Engineer: The target is an FCP1 homology domain-containing protein from Burkholderiales: MSNRPVILLDFDDVIVLNRPGEFGGFHVPATQVLVEALTEHGAQVVITTSWLRFMMREAFQNLFTNTGLEVLSKNMHDAWEAPQNRGETRAQAIDRWLAAHHRGEPYVILDDELSGTGLLRSVHDRRGRLVLCKENVGLHQGHMAAIRAALSRPSDRRASRRGTTPL

The starting design is an 87-residue minibinder: GAGWEKIFNEEELELFYKLLRRLLKALKTNPDLKKIVKKAKETGDYEEIIKIIKEAMKDNPDLLDKILKKKGNELMKEIAELLAYIV

Predicted complex (target, then binder):
């Protein structure tokens, strides 16, 4: 089993700003944060975006490679996707993925306030595993401290649970 | 979430994603369409891909009308660029 941390990655309003007339690639400040976090922690990516409804693994790999993000293509988890079944919330899709594939490694959920609404005040949020990006803003350097905290091993004896409160 | 969820209800979204999947398959497997994609990326001119999208949507005019009402060909160009980058 890989011990590498996991980044559960949404696209829209995280690394893609869906402004009509502006999609010509990923939002570079956001992808710089993502790539830095991924490389710094040796993390793997699991795709959660609704783009899973029309894209398979190869399509994401091509998208990443063709937009200068080959490091993401090379670091997709073996169980690389967490699609939402019909009627499912984002939180339910993530919980299903974690139940099947998570083996105790650190993880962080990168989502936006709209699709990630059900994650707010969830166990993931209370344990410091959730980063919610604002609509039309996306991932930025101000999120890095929370990402690092989630992807680092907790300093852990069970006497301390301070790391479960979101910063 | 995708911005298309703001344009389409769930039934329309399913149909739109089926059309996108069919388009992606055609763009990846048809040599003539592959050349169109390569030319579009090299020149920045996505009009041929936009025409392919419109043709694929011709039996679903309500979907096409909603895209065009939102921002005309600019949203179509965004869809065309995305398809070109993922094939």
């Amino acid at each position: 089993m890989s011990n590498r941390p996991v980044i559960l990655l949404d696209f829209d309003d995280v690394i893609v700003l869906n402004r009509p007339g502006e999609f010509g690639g990923f939002h570079v400040p956001a992808t710089q944060v993502l790539v830095e976090a991924l490389t710094e922690h040796g993390a793997q990516v699991v795709i959660t975006t609704s783009w899973l409804r029309f894209m398979m693994r190869e399509a994401f790999q091509n998208l990443f490679t063709n937009t200068g993000l080959e490091v993401l293509s090379k670091n997709m988890h073996d169980a690389w996707e967490a699609p939402q079944n019909r009627g499912e919330t984002r939180a339910q899709a993530i919980d299903r993925w974690l139940a099947a594939h998570h083996r105790g490694e650190p993880y962080v959920i990168l989502d936006d306030e709209l699709s990630g609404t059900g994650l707010l005040r969830s166990v993931h949020d209370r344990r410091g595993r959730l980063v919610l990006c604002k609509e039309n803003v996306g991932l930025h350097q101000g999120h890095m401290a929370a990402i690092r905290a989630a992807l680092s091993r907790p300093s852990d004896r069970r006497a301390s649970r301070r790391g479960t409160t979101p910063l | 979430g995708a911005g298309w969820e703001k344009i389409f209800n769930e039934e329309e979204l399913e149909l739109f994603y089926k059309l996108l999947r069919r388009l992606l398959k055609a763009l990846k497997t048809n040599p003539d369409l592959k050349k169109i994609v390569k030319k579009a990326k090299e020149t920045g001119d996505y009009e041929e891909i936009i025409k392919i999208i419109k043709e694929a949507m011709k039996d679903n005019p309500d979907l096409l009308d909603k895209i065009l009402k939102k921002k005309g060909n600019e949203l179509m160009k965004e869809i065309a660029e995305l398809l070109a980058y993922i094939v």

How does it sit?

Analyst: Binder residues Trp4, Tyr17, Leu20, Arg21 and Leu82 gather around the target's Phe54. The binder's last helix also reaches target Trp51, Met55, Asn62, Leu63 and Asn66, while salt bridges engage target Arg53, Glu58, Arg86 and Glu135. These structures and all the binding effects, however plausible, are only predictions.

Engineer: The first round changes binder Ala2 to Val, Glu14 to Ile, Tyr17 to Phe and Leu24 to Ala. On the target, Ala2's backbone hydrogen-bonds to Asp12, Glu14 pairs with Arg86, Tyr17 lies against Arg53 and Phe54, and Leu24 grazes Phe54. Which way does affinity move?

Analyst: Predicted affinity stays put, so the start remains the working design. Val2 meets target Leu114, Ile14 loses the salt bridge, and Phe17 keeps the same partners, suggesting its ring matters more than the hydroxyl.

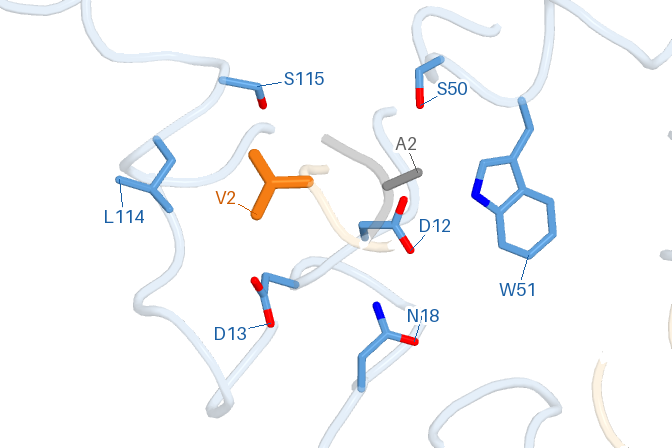
Ala2 to Val near target Asp12 and Leu114, with the old side chain gray, the new one orange and target residues blue. In every panel, a dashed line is a polar contact in that particular model; the text counts only contacts that most of the models share.

Engineer: What do Trp4 to Tyr and Leu24 to Asn do to affinity? Both original residues touch target Phe54, Leu24 only lightly.

Analyst: Nothing meaningful in the prediction, and neither is adopted. Tyr4 has no lasting contact and Asn24 brushes target Ala59, so the original contacts seem dispensable.

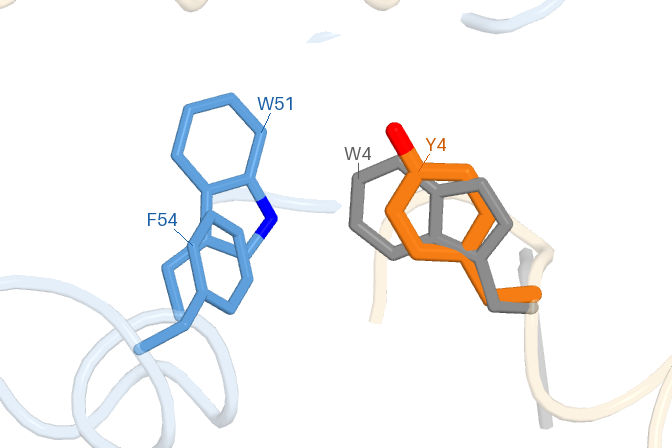
Trp4 to Tyr beside target Trp51 and Phe54.

Engineer: Would Lys6 to Ser, Glu10 to Lys, Tyr85 to Arg and Ile86 to Tyr be a step backward? Lys6 and Glu10 pair with target Glu135 and Arg53. Tyr85 and Ile86 make backbone hydrogen bonds to target Asn66 and Asn62, and Ile86 rests on target Met55 and Leu63.

Analyst: Yes, predicted binding is far worse, so they are discarded. No reliable pose emerges. Lost salt bridges, a positive charge near target Arg53 or crowding at position 86 could each contribute.

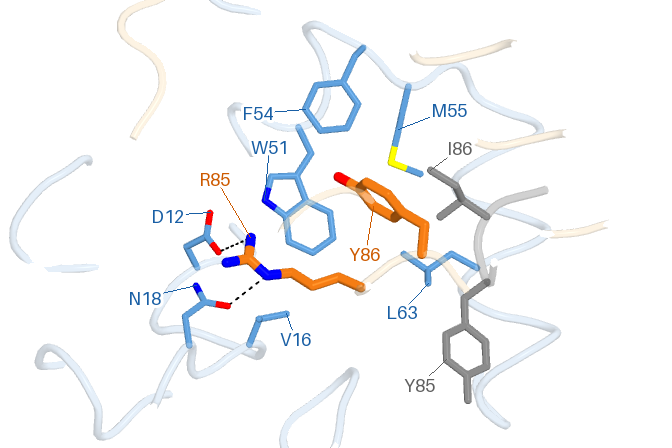
Ile86 to Tyr and Tyr85 to Arg, with target Trp51, Phe54, Met55 and Leu63.

Engineer: Glu14 lies against target Arg86 in a salt bridge. How would Glu14 to Asp change engagement?

Analyst: Modelled engagement is unchanged, and Glu14 stays. The shorter acid pairs with target Arg53 and Arg86, while binder Ile86 loses target Leu63. Either acid appears to suit this positive patch.

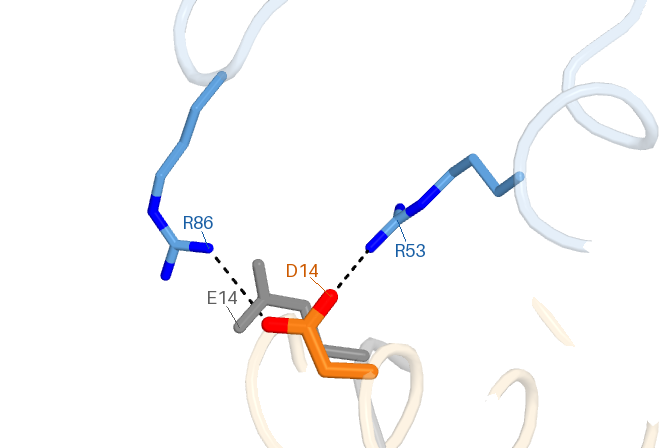
Glu14 to Asp beside target Arg53 and Arg86.

Engineer: Consider Glu5 to Asn, where Glu5 just reaches target Ser50. Does it raise, lower or preserve binding?

Analyst: It is predicted to preserve it, so Glu5 stays. Asn5 holds no contact, and binder Lys6 gains a salt bridge to target Asp13. There was probably little to lose.

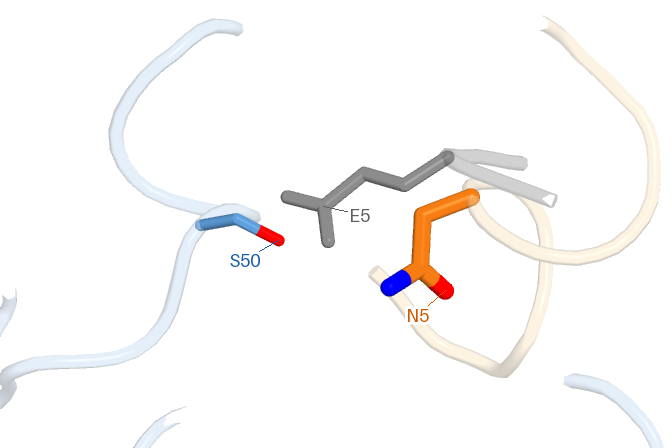
Glu5 to Asn near target Ser50.

Engineer: Leu13 skims target Arg53, and Glu74 has no regular partner. Would you keep or drop Leu13 to His with Glu74 to Arg?

Analyst: Either way, computed binding doesn't shift, so the working design stands. His13 still skims Arg53, while Arg74 hydrogen-bonds to the backbone of target Asn18 and touches target Pro20. These loop contacts apparently add little.

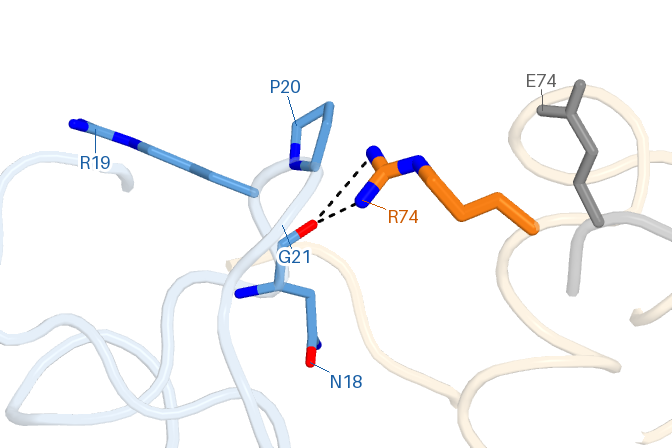
Glu74 to Arg by the target loop from Asn18 to Gly21.

Engineer: Next come Ala2 to Ile, Glu10 to Trp, Glu78 to Asn and Glu81 to Arg. On the target, Ala2 bonds to Asp12, Glu10 pairs with Arg53, Glu78 touches Pro20, and Glu81 grazes Phe23 and Gly24. Where does affinity go?

Analyst: Nowhere, by prediction, and none is retained. Trp10 lies against target Arg53, Asn85 and Arg86, while Asn78 and Arg81 hydrogen-bond to the target loop around Phe23. Those gains may merely offset the lost salt bridge and binder Trp4's departure from target Phe54.

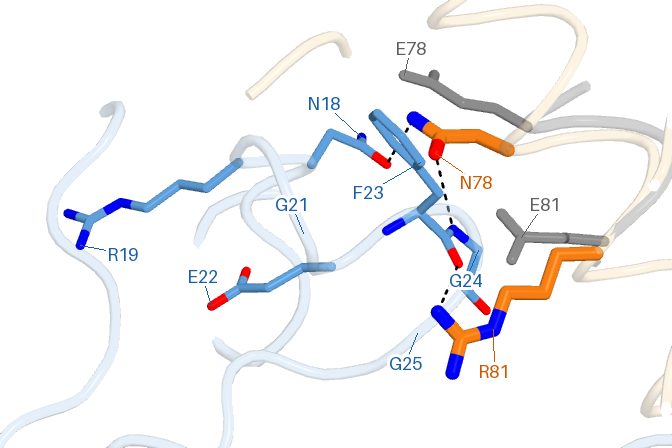
Glu78 to Asn and Glu81 to Arg near target Asn18, Phe23 and Gly24.

Engineer: What do Glu78 to Ser and Ile86 to His do to affinity? Glu78 meets target Pro20, and Ile86 sits on target Met55 and Leu63.

Analyst: They lower predicted affinity sharply and are rejected. No pose is dependable. I suspect histidine's polar ring fits that greasy patch poorly, since position 78 has already tolerated a change, but neither mutation is isolated.

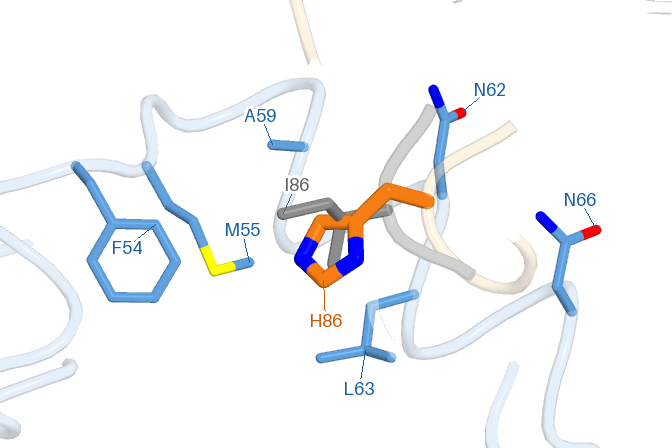
Ile86 to His with target Met55, Asn62 and Leu63.

Engineer: Gly3, in the first helix, lightly touches target Asn18. Would Gly3 to Ala be a step backward?

Analyst: No, a predicted step forward, and it joins the working design. Ala3 touches Asn18 just as lightly, so contacts don't explain the gain. Alanine may steady a helix that glycine leaves flexible.

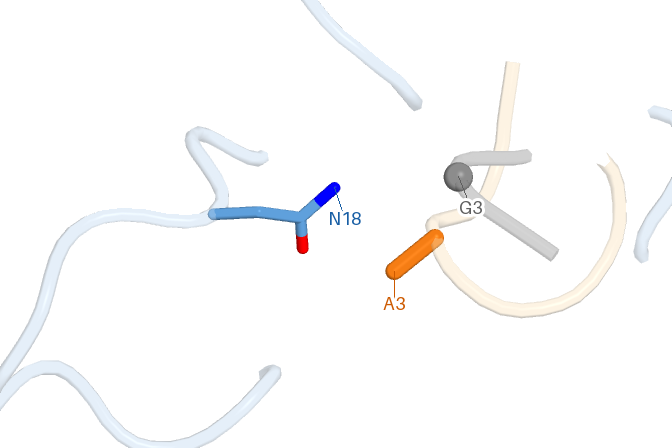
Gly3 to Ala beside target Asn18.

Engineer: How would Ala2 to Leu, Lys6 to Arg, Tyr17 to His and Ile86 to Val change engagement? Their present target partners are, respectively, Asp12, Glu135, Arg53 with Phe54, and Met55, Asn62 and Leu63.

Analyst: Expected engagement is the same, so nothing carries forward. Leu2 reaches target Trp51 and Phe54, Arg6 gives up the salt bridge, and His17 keeps its partners. Val86 keeps its own and adds target Ala59, suggesting a smaller side chain fits there.

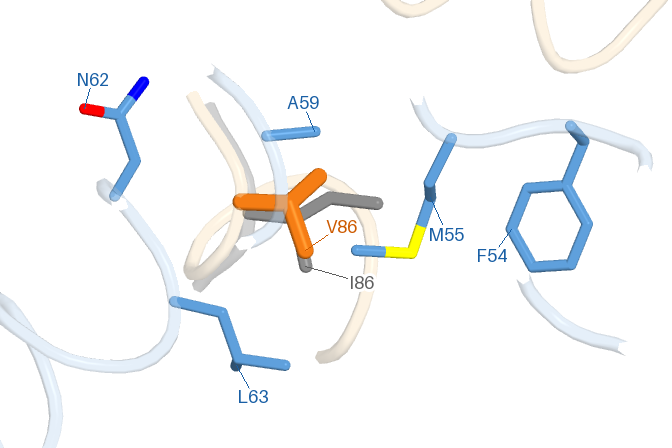
Ile86 to Val with target Met55, Ala59 and Leu63.

Engineer: Consider Ala2 to Glu, where the backbone bonds to target Asp12. Is binding raised, lowered or preserved?

Analyst: Lowered, in the prediction, so Ala2 stays. Glu2 hydrogen-bonds to target Ser50 and Trp51 but presses against Asp12, and binder Trp4 loses target Phe54. Repulsion between the acids probably outweighs the new bonds, especially as uncharged replacements have been tolerated here.

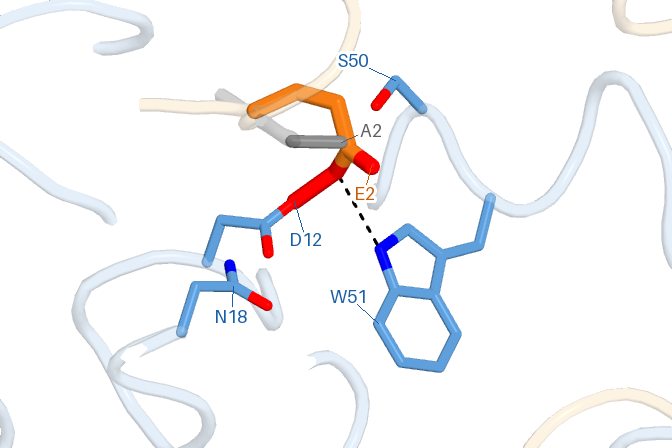
Ala2 to Glu among target Asp12, Ser50 and Trp51.

Engineer: Keep or drop Leu20 to His, Arg21 to Ile, Glu81 to Tyr and Leu82 to His? On the target, Leu20, Arg21 and Leu82 all touch Phe54. Arg21 also bonds to Arg53's backbone, Leu82 meets Trp51, and Glu81 meets Phe23.

Analyst: Drop them, as predicted binding suffers badly. The binder finds no convincing pose. Polar histidines replacing leucines plausibly spoil the hydrophobic cover around Phe54, though the blame can't be divided.

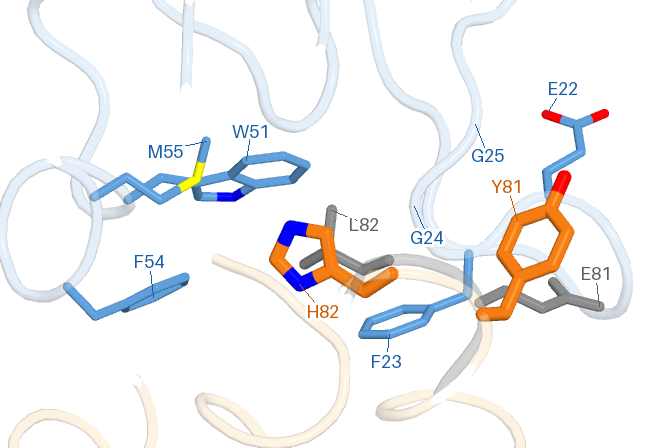
Leu82 to His and Glu81 to Tyr with target Phe23, Trp51 and Phe54.

Engineer: Now Glu5 to Pro, Lys28 to Tyr, Glu81 to Leu and Tyr85 to Asp. These currently engage target Ser50, Glu58, Phe23 and Asn66, in that order. Which direction does affinity take?

Analyst: Downward in the model, so the working design holds. Pro5 loses its hydrogen bond, and Tyr28 trades a salt bridge for target Met56, Ala59 and Asn62. Asp85 makes backbone bonds but no longer packs against Asn66. These losses, or proline disturbing the helix, could be responsible.

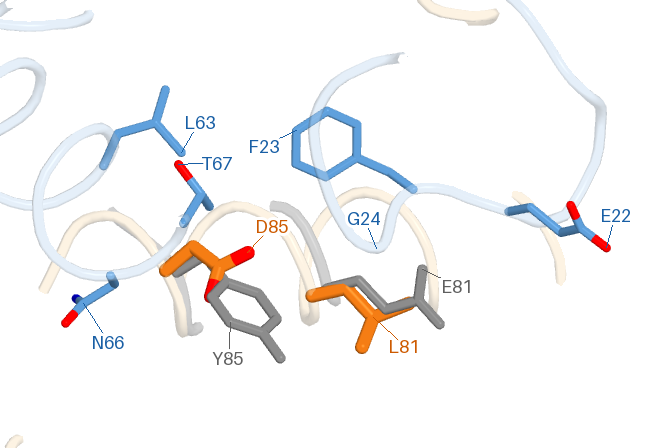
Tyr85 to Asp and Glu81 to Leu with target Phe23, Leu63 and Asn66.

Engineer: What do Ala2 to Leu, Tyr17 to Leu, Lys28 to Val and Ile86 to Trp do to affinity? On the target, Ala2 bonds to Asp12, Tyr17 covers Arg53 and Phe54, Lys28 pairs with Glu58, and Ile86 rests on Met55 and Leu63.

Analyst: Predicted affinity falls steeply, and they are set aside. The binder shifts, with Trp86 now against target Trp51, Phe54 and Leu63, and Val28 on target Ala59 without a salt bridge. Every large ring at position 86 has accompanied a heavy loss, which suggests crowding, although other mutations always came along.

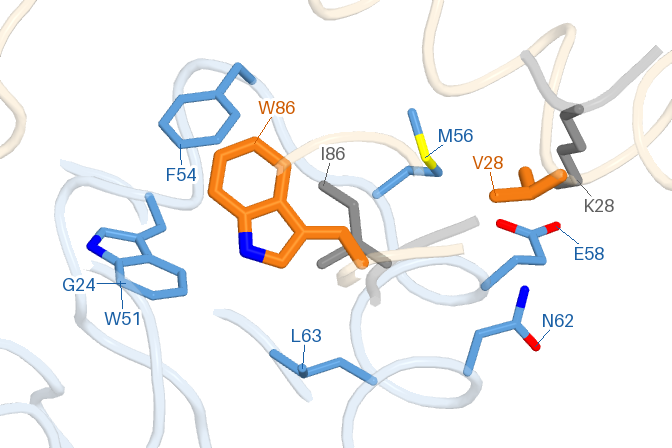
Ile86 to Trp and Lys28 to Val with target Trp51, Phe54, Glu58 and Leu63.

Engineer: Arg21 touches target Phe54 and bonds to target Arg53's backbone, while Glu78 now has no stable contact. Would Arg21 to Lys with Glu78 to Gly be a step backward?

Analyst: No, computed binding improves, and both enter the working design. Lys21 keeps Phe54 without the hydrogen bond, and Gly78 grazes target Phe23 and Gly24. Binder Ala3 settles against target Asn18 and Phe23, and binder Trp4 gains target Trp51. Trimming side chains may allow closer seating, but neither mutation can claim the credit.

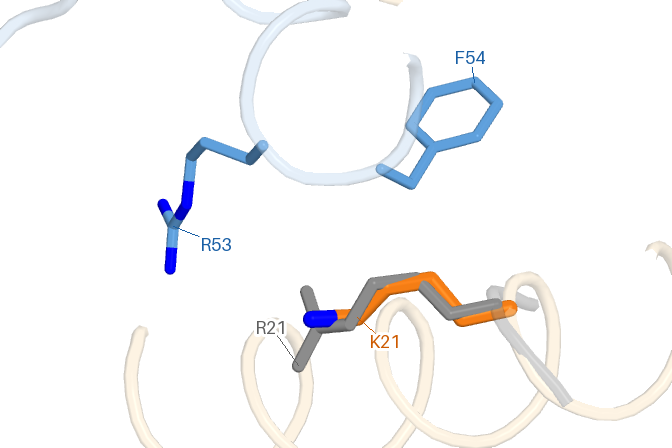
Arg21 to Lys beside target Arg53 and Phe54.

Engineer: Tyr85 lies against target Asn66 and Thr67, with a backbone bond to Asn66. How would Tyr85 to Phe change engagement?

Analyst: It leaves predicted engagement unchanged, so this round isn't adopted. Phe85 makes the same contacts, implying that the hydroxyl contributes little.

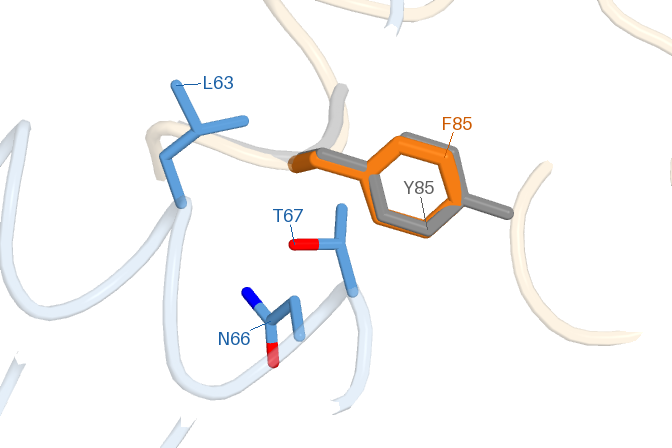
Tyr85 to Phe with target Leu63, Asn66 and Thr67.

Engineer: Consider Gly1 to Pro, Glu11 to Asp, Tyr85 to Phe and Ile86 to Ser. On the target, Gly1's backbone bonds to Asn18, Glu11 has no regular partner, Tyr85 meets Asn66 and Thr67, and Ile86 meets Met55, Ala59 and Asn62. Do they raise, lower or preserve binding?

Analyst: They raise predicted binding, and all join the working design. Pro1 adds target Leu114, Asp11 stays free, and Ser86 keeps only its backbone bond to Asn62. The backbones of binder Phe85 and Val87 gain bonds to target Leu63 and Asn66, respectively. Phe85 alone was neutral, so the gain probably needs other mutations, perhaps proline's packing or serine letting the tail settle.

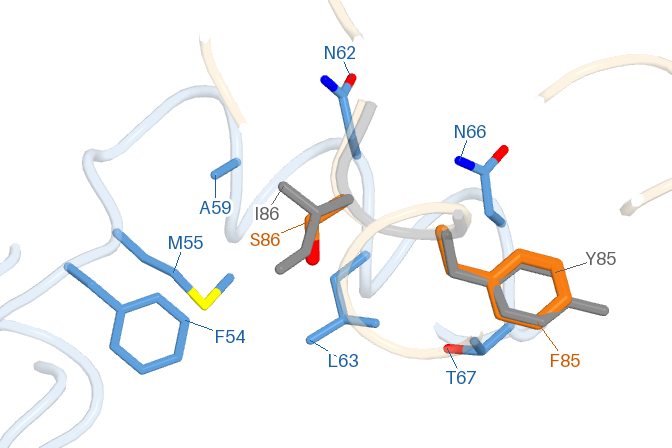
Tyr85 to Phe and Ile86 to Ser with target Asn62, Leu63 and Asn66.

Engineer: Ala3 rests against target Asn18 and Phe23. Would you keep or drop Ala3 to Ile?

Analyst: Either way, expected binding is level, so Ala3 stays. Ile3 has the same partners, and binder Ser86 gains target Ala59. Extra bulk seems to buy nothing here.

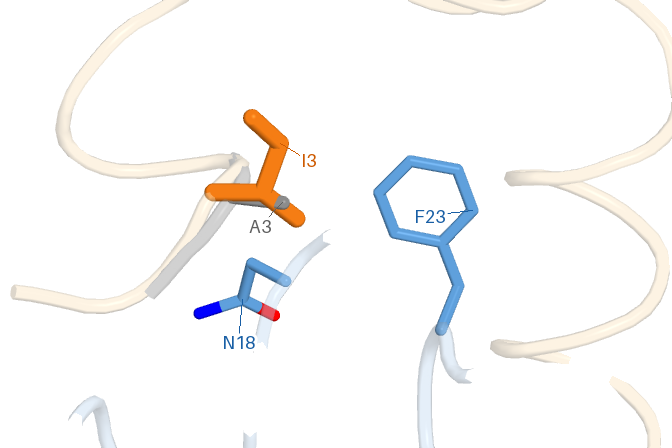
Ala3 to Ile beside target Asn18 and Phe23.

Engineer: Which design comes out best overall?

Analyst: The one carrying Gly1 to Pro, Gly3 to Ala, Glu11 to Asp, Arg21 to Lys, Glu78 to Gly, Tyr85 to Phe and Ile86 to Ser. It is predicted to bind far better than the start, with a confidently modelled interface: PAAWEKIFNEDELELFYKLLKRLLKALKTNPDLKKIVKKAKETGDYEEIIKIIKEAMKDNPDLLDKILKKKGNELMKGIAELLAFSV

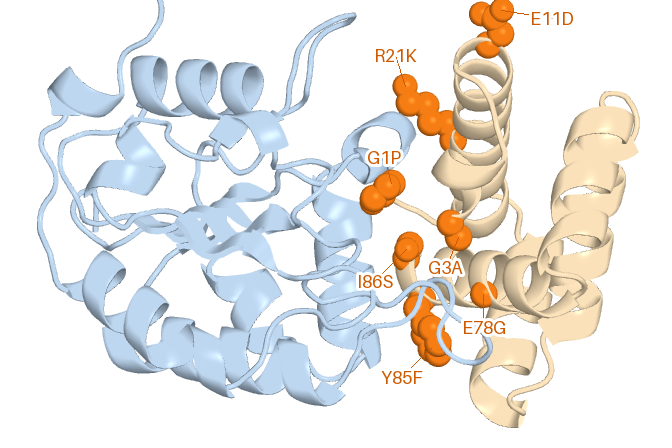
The final complex, with the target pale blue, the binder pale orange and side chains that differ from the start as orange spheres.

Engineer: What does this target want from a binder?

Analyst: The predictions favor hydrophobic cover for target Phe54, Trp51 and Leu63, centered on a ring at binder position 17 and leucines at 20 and 82. They favor alanine over glycine at 3, an aromatic ring at 85, and a compact residue at 86, with the tail's backbone bonding to target Asn62, Leu63 and Asn66.

Around that core, binder acids at 10 and 14 complement target Arg53, and lysines at 6 and 28 complement target Glu135 and Glu58. The first three can be replaced in some combinations without predicted loss, whereas both rounds replacing Lys28 fared worse.

The clearest thing to avoid is an acid at binder position 2, beside target Asp12. Large rings at 86 and histidines at 20 and 82 also look unfavorable, though that evidence comes from combined mutations. Extra contacts alone often leave predicted binding where it was.